Q: The target is a recombinase family protein from unclassified Streptomyces.
Target sequence: MKPLIYGYMRLFSDVTDQQVYATEQEMRRFAQAAGFQLAAVFHDVESGSHEAFYELGVALRRADAHDVVLPSLPHLSTNDVLQDALLDCLEDRFQAQVHVLATPATQDNLSPADKR
Starting antibody Fv, heavy chain (HC) then light chain (LC), each numbered sequentially from its first residue: VH: QVQLQQSDAELVKPGASVKISCKASGYDFIFNELHWVKQKPEQGLEWIGYILPVYDYIKYNEKFKGKATLTADKSSSTAYMQLNSLTSEDSAVYFCKMNDFEYWGQGTTLTVSS VL: DIVMTQSQKFMSTSLGNRVSVTCKASQNVGKRVAWFQQKPGQSPKTLIYSASDRASGVPDRFTGSGSGTDFTLTINNVQSEDLAEYFCQQHTKTSTTFGGGTKLEIK

A model of the two together, with the target as the first chain:
Amino acid sequence: MKPLIYGYMRLFSDVTDQQVYATEQEMRRFAQAAGFQLAAVFHDVESGSHEAFYELGVALRRADAHDVVLPSLPHLSTNDVLQDALLDCLEDRFQAQVHVLATPATQDNLSPADKR
Amino acid sequence: QVQLQQSDAELVKPGASVKISCKASGYDFIFNELHWVKQKPEQGLEWIGYILPVYDYIKYNEKFKGKATLTADKSSSTAYMQLNSLTSEDSAVYFCKMNDFEYWGQGTTLTVSS
Amino acid sequence: DIVMTQSQKFMSTSLGNRVSVTCKASQNVGKRVAWFQQKPGQSPKTLIYSASDRASGVPDRFTGSGSGTDFTLTINNVQSEDLAEYFCQQHTKTSTTFGGGTKLEIK
């Protein structure tokens, strides 16, 4: 049985449904290539909200899962201090390895926040 | 608007323990880390650690492990720092603060005197 | 641990002048540096985060610059209310440490 991986992403205010779908497909491709089963993708839909991040932690515990994939670190937070605290939490509290997707050299619809 | 309101000054004897509070309002207390900082007269600032209330996740400065204990009450949006086995070296002003760019509490003066 | 050094403990200037407060990290910290202002008898106030980003409500005469190990807080057109002590801070996953502070006096 393949180990589970969970996705997490933030829906920035200018993101389209096609961009969300494309990012989820990138997560699926990463999981397949790395030998994981992508179990779910959690989405935080408002600026500064972390309710889906909380649900990610619940899922990791319930499934005894230890792998998380993000599109990029700014999806956790654009604030570097909070970003580090959330990473520390995933790594230390949940014993999770955090994987970051490779960013294409050009993305036509990226906002300034997404470039982080 | 963000506000961090700390408990009143404390005068305590060596060997005792003290619990300092920091009540937060105006922001999402549960999903933001809250830091504690020590300031001694003429000696500058030392970072003690932070608590991320959503998971009760705590990171300490190694210097303060065993000295400080950080907790949070999510229902009251209040963070606490307990300082144990007090000595005169613990006499300082203690601040809570929200992340790098936002807000500091007003400070709590602790005096440890025999 | 990463030591943040503010080599000048005291600086004196006149109203309207430009002053620069420096801070040197013992290791590369990228742009993970903040600057704080502490007026006598008050709690610190965040001026700059991420080396160069002004906090909300901070006048544009305060600017931060630098990356890696050398950081500068520049105060243009110094005002009487700028009488304070200024601290740098680094935040990396390894630690959070503060500089020793620089007291600014206004003649």
């Amino acid at each position: 049985m393949k180990p589970l991986i969970y996705g997490y992403m933030r829906l920035f205010s200018d993101v389209t449904d096609q961009q969300v779908y494309a990012t989820e497909q990138e997560m699926r491709r990463f999981a397949q290539a790395a030998g994981f089963q992508l179990a779910a993708v959690f989405h935080d839909v408002e600026s500064g909200s972390h309710e889906a991040f909380y649900e990610l932690g619940v899922a990791l515990r319930r499934a005894d899962a230890h792998d998380v994939v993000l599109p990029s670190l700014p999806h956790l937070s654009t604030n570097d201090v909070l970003q580090d605290a959330l990473l520390d939490c995933l790594e230390d509290r949940f014993q999770a390895q955090v994987h970051v997707l490779a960013t294409p050299a050009t993305q036509d619809n990226l906002s300034p926040a997404d470039k982080r | 608007q963000v506000q961090l309101q700390q408990s009143d000054a404390e005068l305590v004897k060596p060997g005792a323990s003290v619990k300092i509070s920091c009540k937060a309002s105006g922001y999402d207390f549960i999903f933001n880390e809250l830091h504690w900082v020590k300031q001694k007269p003429e000696q500058g600032l030392e970072w003690i650690g932070y608590i991320l209330p959503v998971y009760d996740y705590i990171k300490y400065n190694e210097k303060f492990k065993g000295k400080a204990t950080l907790t949070a009450d999510k229902s009251s949006s209040t963070a606490y720092m307990q300082l144990n086995s007090l000595t005169s070296e613990d006499s300082a002003v203690y601040f809570c603060k929200m992340n790098d760019f936002e807000y500091w509490g007003q400070g709590t003066t602790l005096t440890v005197s025999s | 641990d990463i030591v943040m050094t503010q080599s000048q403990k005291f600086m004196s200037t006149s109203l309207g002048n430009r002053v620069s407060v420096t801070c040197k990290a013992s290791q590369n910290v990228g742009k993970r540096v903040a600057w704080f202002q502490q007026k006598p008898g008050q709690s610190p106030k965040t001026l700059i985060y991420s080396a160069s980003d002004r906090a909300s409500g901070v006048p544009d005469r305060f600017t931060g610059s630098g990356s890696g190990t050398d950081f500068t807080l520049t105060i243009n057109n110094v005002q009487s209310e700028d009488l304070a002590e200024y601290f740098c801070q680094q935040h990396t996953k390894t630690s959070t440490t503060f500089g020793g502070g620089t007291k600014l006096e206004i003649k």
All structures and binding effects here are presumably fair guesses from a structure prediction model, not measurements. Take LC Lys93Tyr first, in CDR-L3. What does that swap do?

A: It is predicted to be very harmful, so the starting design stays the incumbent. There, LC Lys93 lies against target Asp84 and forms salt bridges with target Asp88 and Glu91. With Tyr93 the model settles on no reliable placement, so no new contacts can be read. A likely reason is charge: Tyr is neutral and cannot replace a salt bridge to either acid.

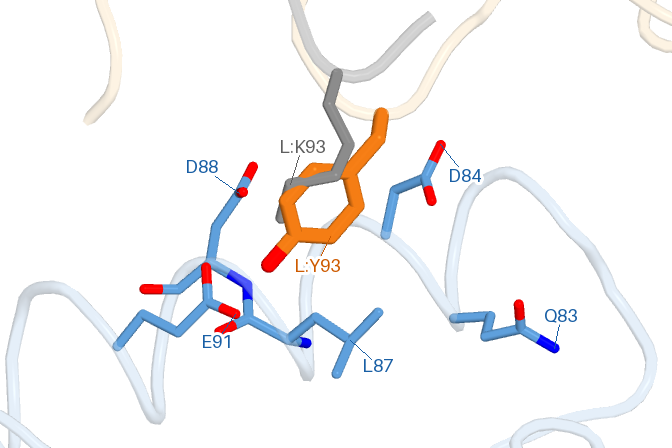
LC Lys93Tyr, with the old side chain in gray, the new one in orange and target residues Gln83, Asp84, Leu87, Asp88 and Glu91 in blue; the mutant is laid onto the earlier design's pose. Each close-up shows one of several predicted models, with close polar atoms joined by dashes; only those that persist from model to model count as bonds in the text.

Q: What about HC Asp100Leu, in CDR-H3?

A: The mutant ranks far worse than the incumbent and is dropped. HC Asp100 touches target Val81, and the Leu100 version has no dependable pose to compare. Leu might seem the better partner for a nonpolar Val, so that contact alone doesn't explain the result. Presumably the polar, charged character of Asp matters here.

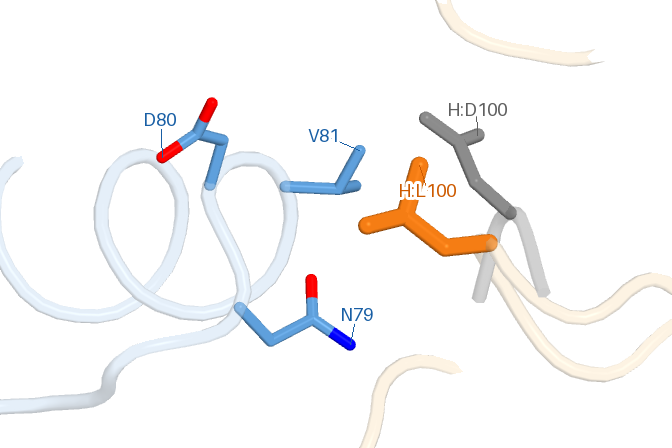
HC Asp100Leu beside target residues Asn79, Asp80 and Val81.

Q: HC Lys59His changes a basic residue in CDR-H2. Does the interface notice?

A: Barely, in terms of rank: the swap is predicted to be harmless, about level with the incumbent, and it isn't carried forward. The contacts do change. HC Lys59 makes a salt bridge with target Asp88, whereas His59 hydrogen-bonds to target Asn79 and lies against target Val81, in a different overall pose. The new polar and nonpolar contacts may make up for the lost salt bridge, though the shifted pose makes a direct comparison uncertain.

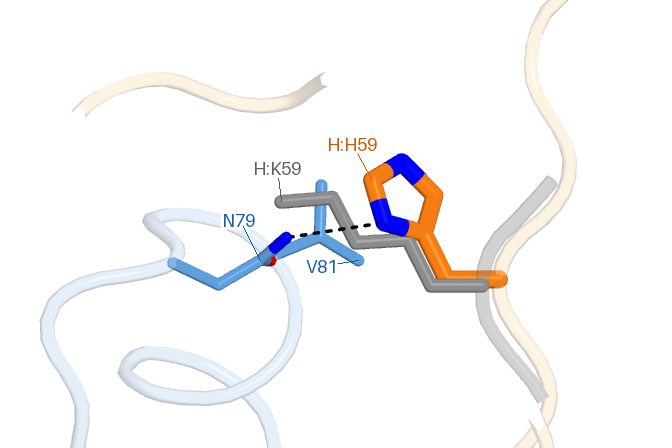
HC Lys59His near target residues Asn79 and Val81, with the old binder laid onto the new pose.

Q: Now HC Phe101Leu, in CDR-H3, trading an aromatic ring for a smaller nonpolar side chain.

A: No real change is expected in affinity, and the incumbent stays. HC Phe101 rests on target Asn79; Leu101 has no lasting contact with the target. Elsewhere, HC Tyr55 loses its packing against target Arg93. Since the rank holds despite both losses, the Phe101 contact probably contributes little.

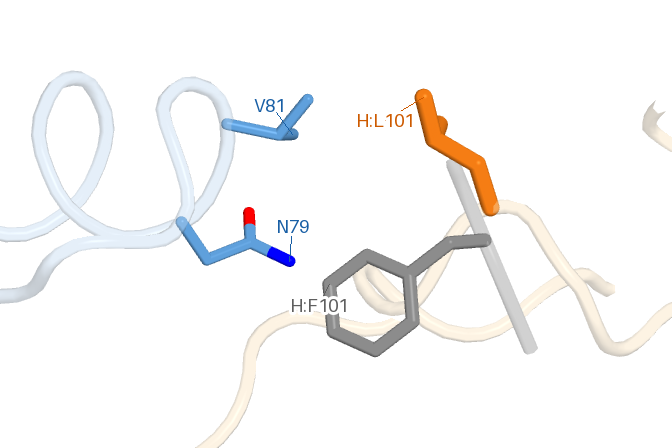
HC Phe101Leu near target residues Asn79 and Val81.

Q: Two swaps together next: HC Glu33Trp + Tyr50Arg, in CDR-H1 and CDR-H2.

A: The modelled interface deteriorates badly, and neither swap is kept. In the incumbent, HC Glu33 packs against target Val81, Leu82 and Ala85, while HC Tyr50 packs against target Ala85 and hydrogen-bonds to target Asp88. The double mutant has no trustworthy pose. Trp is much bulkier than Glu, and Arg gives up an aromatic ring, so either could be at fault; this pair can't say which.

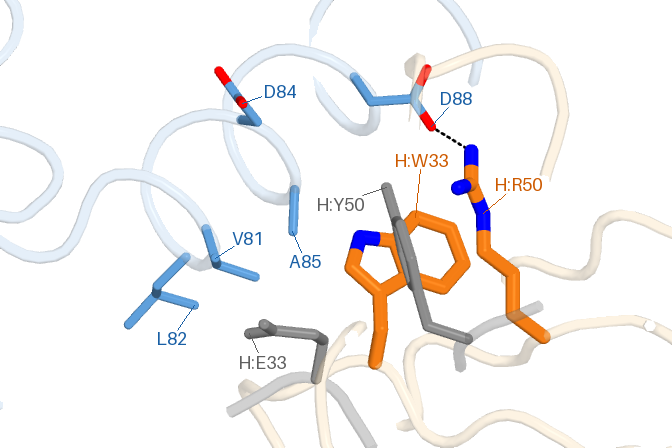
HC Glu33Trp and Tyr50Arg around target residues Val81, Leu82, Asp84, Ala85 and Asp88.

Q: HC Tyr55Phe removes just a hydroxyl group, in CDR-H2. Does that matter?

A: Yes, and it is predicted to be helpful: the mutant ranks better and becomes the incumbent. HC Tyr55 packs against target Phe53, Tyr54, Gly57, Cys89, Arg93 and Phe94, and its side chain hydrogen-bonds to the backbone of target Tyr54 and Gly57. Phe55 gives up those two bonds and the packing on Gly57 and Arg93. It keeps Phe53, Tyr54, Cys89 and Phe94, along with the hydrogen bond from its own backbone to target Arg93. Fewer contacts don't account for a gain, but a fully nonpolar ring plausibly suits this largely aromatic pocket.

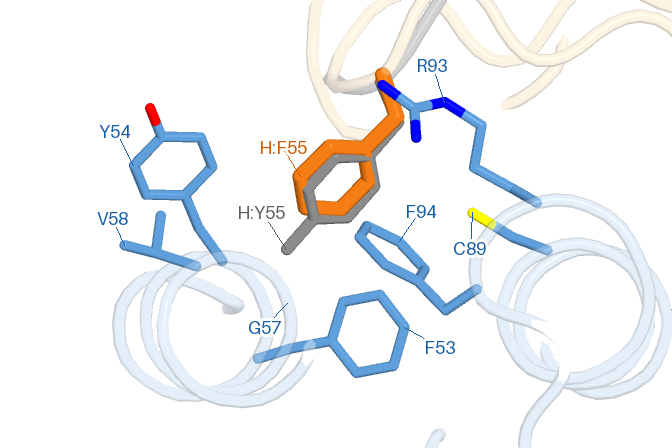
HC Tyr55Phe among target residues Phe53, Tyr54, Gly57, Val58, Cys89, Arg93 and Phe94.

Q: With Phe55 in place, try HC Tyr50Met on its own.

A: That swap is expected to reduce affinity greatly, so Tyr50 remains. The incumbent's HC Tyr50 combines packing on target Ala85 with a hydrogen bond to target Asp88. Met50 leaves the model without a firm pose. Met is nonpolar and can't offer that hydrogen bond, which is a reasonable part of the explanation.

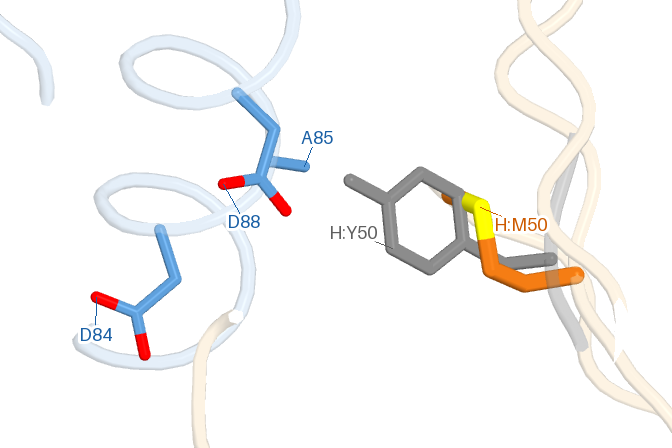
HC Tyr50Met near target residues Asp84, Ala85 and Asp88.

Q: Back to LC position 93, this time with Lys93Arg. One positive charge replaces another.

A: Binding is predicted to strengthen, and Arg93 joins the incumbent. Both side chains pack against target Asp84 and Leu87, and both form salt bridges with target Asp88 and Glu91. The contact list is therefore identical and doesn't explain the improvement. Arg's larger, still positively charged end group may simply serve two acids better.

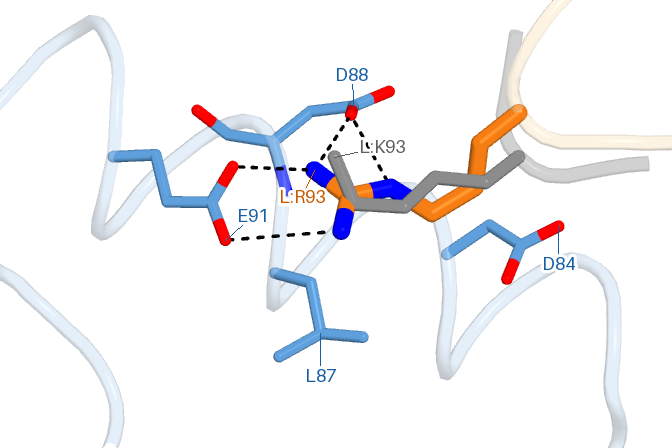
LC Lys93Arg beside target residues Asp84, Leu87, Asp88 and Glu91.

Q: And LC Arg32Leu, which takes a positive charge out of CDR-L1?

A: The mutant ranks far worse, and the incumbent keeps Arg32. That residue forms a salt bridge with target Asp84. No convincing pose emerges for Leu32, and an uncharged side chain can't make a salt bridge in any case. Loss of charge opposite an acid is the likely problem.

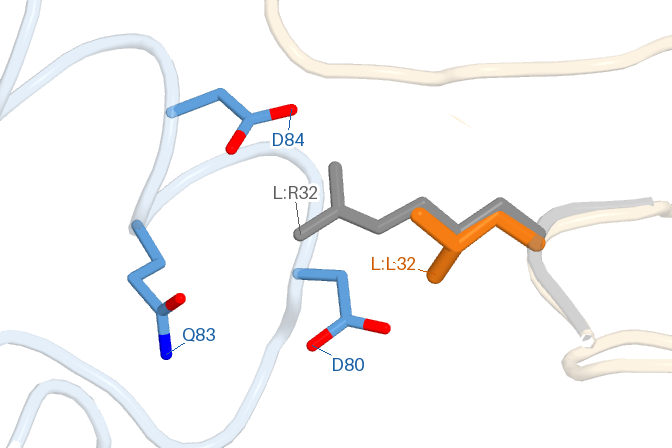
LC Arg32Leu near target residues Asp80, Gln83 and Asp84, with the mutant laid onto the earlier design's pose.

Q: HC Leu52Val keeps CDR-H2 nonpolar but shortens the side chain. Is that tolerated?

A: It is predicted to be very harmful, and Leu52 stays. In the incumbent, HC Leu52 packs against target Cys89. The Val52 model is too uncertain to show what replaces that contact. Val is just as greasy but smaller, so side-chain size probably counts here, not only polarity.

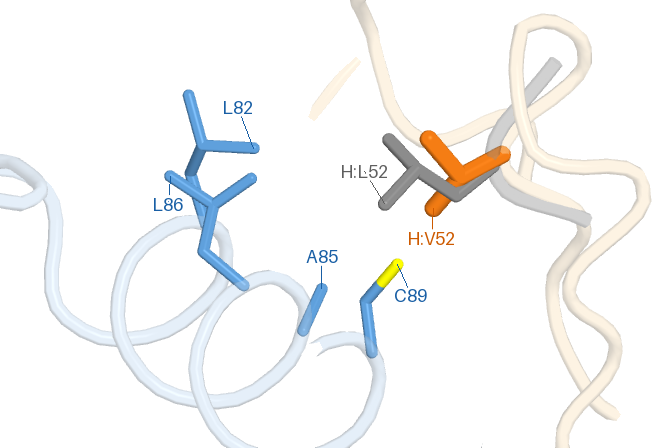
HC Leu52Val with target residues Leu82, Ala85, Leu86 and Cys89.

Q: Then HC Leu52Ile, which matches Leu in size?

A: Even so, binding is predicted to weaken severely, and the swap is rejected. Ile52 packs against target Ala85 instead of target Cys89, while HC Phe31 picks up a contact with target Glu51. Trading one small contact for another doesn't explain so large a drop. Ile and Val both branch close to the backbone and Leu doesn't, so side-chain shape may be what matters.

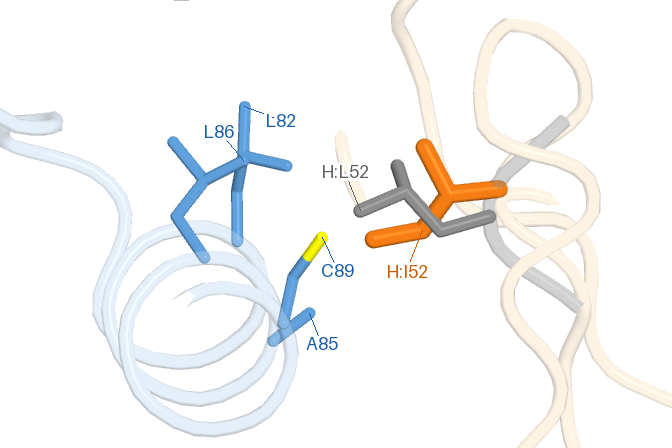
HC Leu52Ile with target residues Leu82, Ala85, Leu86 and Cys89.

Q: What if the ring at HC 55 becomes a small polar side chain, Phe55Asn?

A: The modelled interface deteriorates sharply; Phe55 remains in the incumbent. HC Phe55 is packed against target Phe53, Tyr54, Gly57, Cys89 and Phe94. Asn55 yields no pose worth reading. A small polar group is likely a poor substitute for an aromatic ring among these mostly nonpolar neighbors.

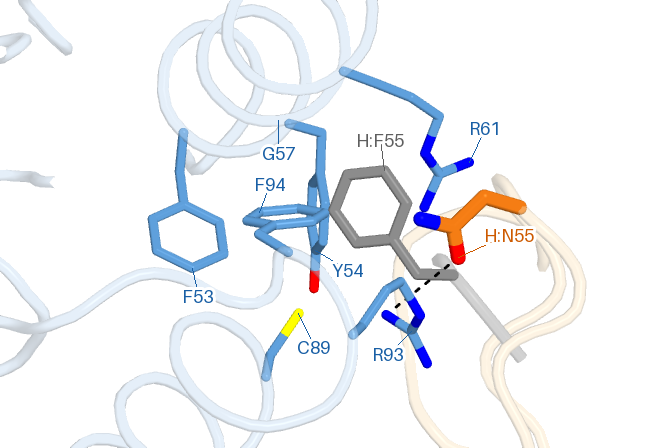
HC Phe55Asn around target residues Phe53, Tyr54, Gly57, Arg61, Cys89, Arg93 and Phe94.

Q: Another pair: HC Phe31Trp + Tyr50Phe, in CDR-H1 and CDR-H2.

A: Together they rank worse than the incumbent, a clear drop but not among the largest, and both are dropped. HC Phe31 packs against target His50 and Tyr54; Trp31 keeps His50 and reaches Phe53, Leu82 and Leu86 instead of Tyr54. Phe50 still packs on target Ala85 but loses Tyr50's hydrogen bond to target Asp88. HC Val54 also loses its contact with target Tyr54. The lost hydrogen bond may contribute, but the two swaps can't be separated.

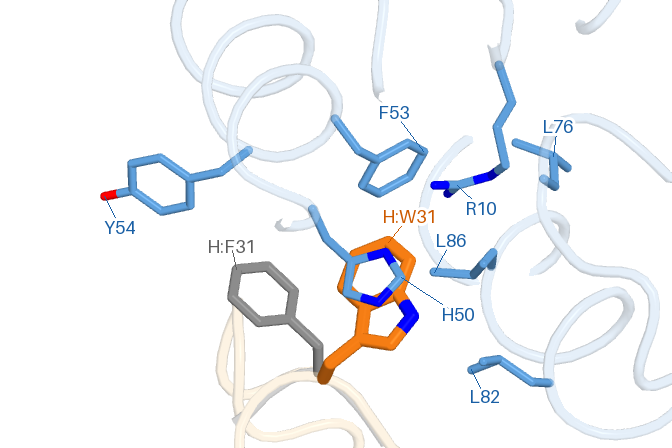
HC Phe31Trp, from the double mutant with Tyr50Phe, near target residues Arg10, His50, Phe53, Tyr54, Leu76, Leu82 and Leu86.

Q: HC Phe31Tyr alone would add only a hydroxyl group. Any effect?

A: Essentially none: the swap looks harmless, and the incumbent is unchanged. Tyr31 packs against the same target residues as Phe31, His50 and Tyr54. LC Arg93 additionally packs on target Asp88. Keeping a similar aromatic ring probably explains the even result.

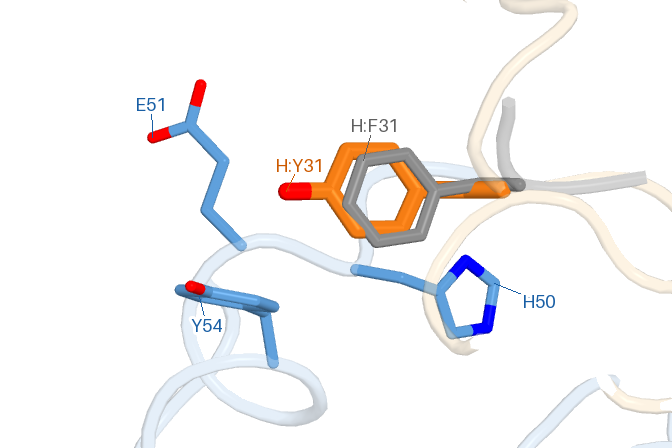
HC Phe31Tyr beside target residues His50, Glu51 and Tyr54.

Q: HC Tyr50Ile, then, with a branched nonpolar side chain in CDR-H2?

A: This mutant is predicted to bind much more weakly, so Tyr50 holds its place. Ile50 only grazes target Ala85 and has no hydrogen bond to target Asp88. HC Leu52 gains packing on Ala85, while HC Glu33 loses its own contact there. Ile lacks both the ring and the polar group of Tyr, which fits the loss.

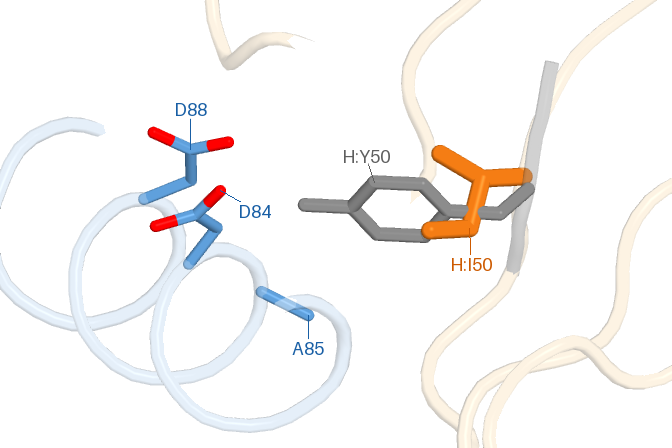
HC Tyr50Ile near target residues Asp84, Ala85 and Asp88.

Q: Two CDR-L3 swaps at once: LC His91Lys + Thr96Phe.

A: The pair is expected to enhance affinity, and both enter the incumbent. LC His91 packs on target Val81 and hydrogen-bonds to target Asp84; Lys91 keeps only the Val81 contact. LC Thr96 has no lasting contact with the target, whereas Phe96 packs on Val81. Around them, HC Leu52 gains target Ala85 and Leu86, and the LC Arg32 side chain gains a hydrogen bond to the backbone of target Asp80. The added nonpolar packing may help, but the credit can't be divided between the two.

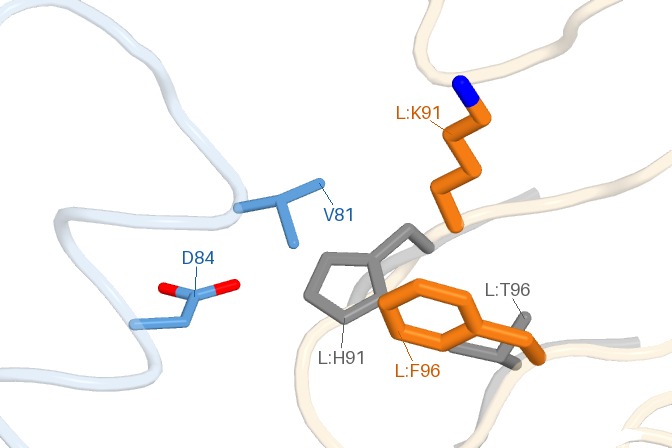
LC His91Lys and Thr96Phe near target residues Val81 and Asp84.

Q: And HC Asp28Asn + Asn32Phe, both in CDR-H1?

A: The double mutant ranks far worse, and neither swap is adopted. HC Asp28 only brushes target Gly48, and Asn28 loses even that. HC Asn32 has a faint contact with target Leu82; Phe32 has an equally faint one with Gly48. The larger changes lie elsewhere: HC Leu52 loses target Ala85 and Leu86, and HC Asp100 loses a hydrogen bond to target Asn79, though HC Phe31 gains target Glu51. Those losses may underlie the drop, but which swap triggers them is unclear.

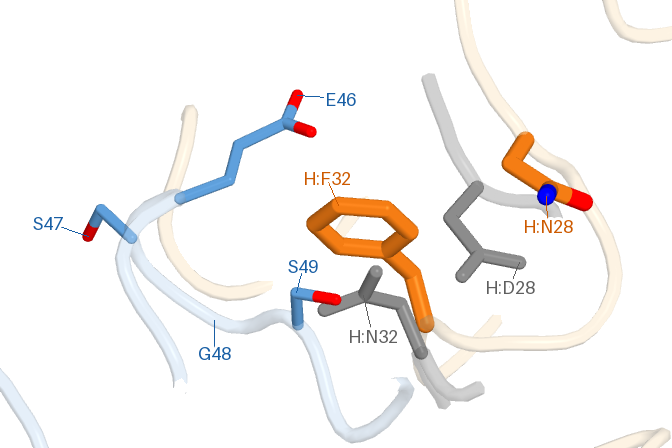
HC Asp28Asn and Asn32Phe near target residues Glu46, Ser47, Gly48 and Ser49, with the old binder laid onto the new pose.

Q: Which design ends up best?

A: The incumbent carrying HC Tyr55Phe and LC Lys93Arg + His91Lys + Thr96Phe. It ranks far better than the starting design, with a confidently modelled interface.
Best design, HC then LC: VH: QVQLQQSDAELVKPGASVKISCKASGYDFIFNELHWVKQKPEQGLEWIGYILPVFDYIKYNEKFKGKATLTADKSSSTAYMQLNSLTSEDSAVYFCKMNDFEYWGQGTTLTVSS VL: DIVMTQSQKFMSTSLGNRVSVTCKASQNVGKRVAWFQQKPGQSPKTLIYSASDRASGVPDRFTGSGSGTDFTLTINNVQSEDLAEYFCQQKTRTSFTFGGGTKLEIK

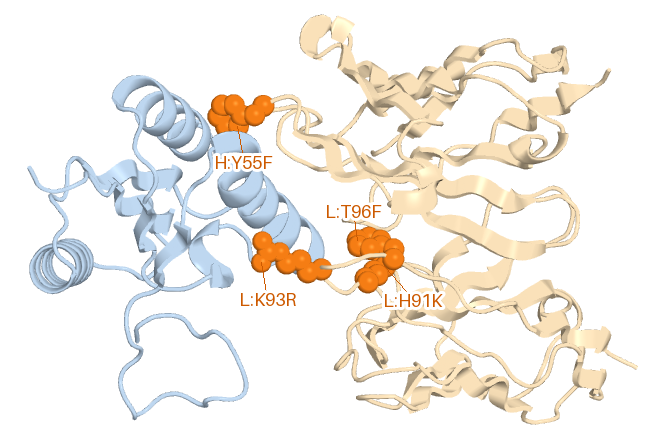
The whole final complex, with the target in pale blue, the binder in pale orange and the side chains that differ from the start as orange spheres.

Q: So what does this target want from a binder?

A: The predictions favor an aromatic, fully nonpolar side chain at HC 55, set among target Phe53, Tyr54, Cys89 and Phe94: Phe ranks above Tyr, and Asn is strongly disfavored. HC 50 favors Tyr, which pairs a ring with a hydrogen bond to target Asp88. Met and Ile both do badly there; Arg and Phe also appear in losing mutants, but only alongside other swaps. HC 52 favors Leu over Val or Ile, and HC 100 favors Asp over Leu.

On the light chain, positive charge suits the target's acids. Arg32 faces Asp84, and Leu is a poor replacement. At 93, facing Asp88 and Glu91, Arg ranks above Lys, and Tyr fails. Lys91 and Phe96 are favored as a pair, both against target Val81, with their separate shares unknown.

Some positions are more forgiving: Tyr matches Phe at HC 31, His matches Lys at HC 59, and Leu matches Phe at HC 101. The main things to avoid are removing the light chain's positive charges, putting a small polar residue at HC 55, and assuming that one nonpolar side chain can stand in for another at HC 52. The paired swaps at HC 28 and 32, and at HC 33 and 50, also call for caution, though neither pair shows which change does the harm.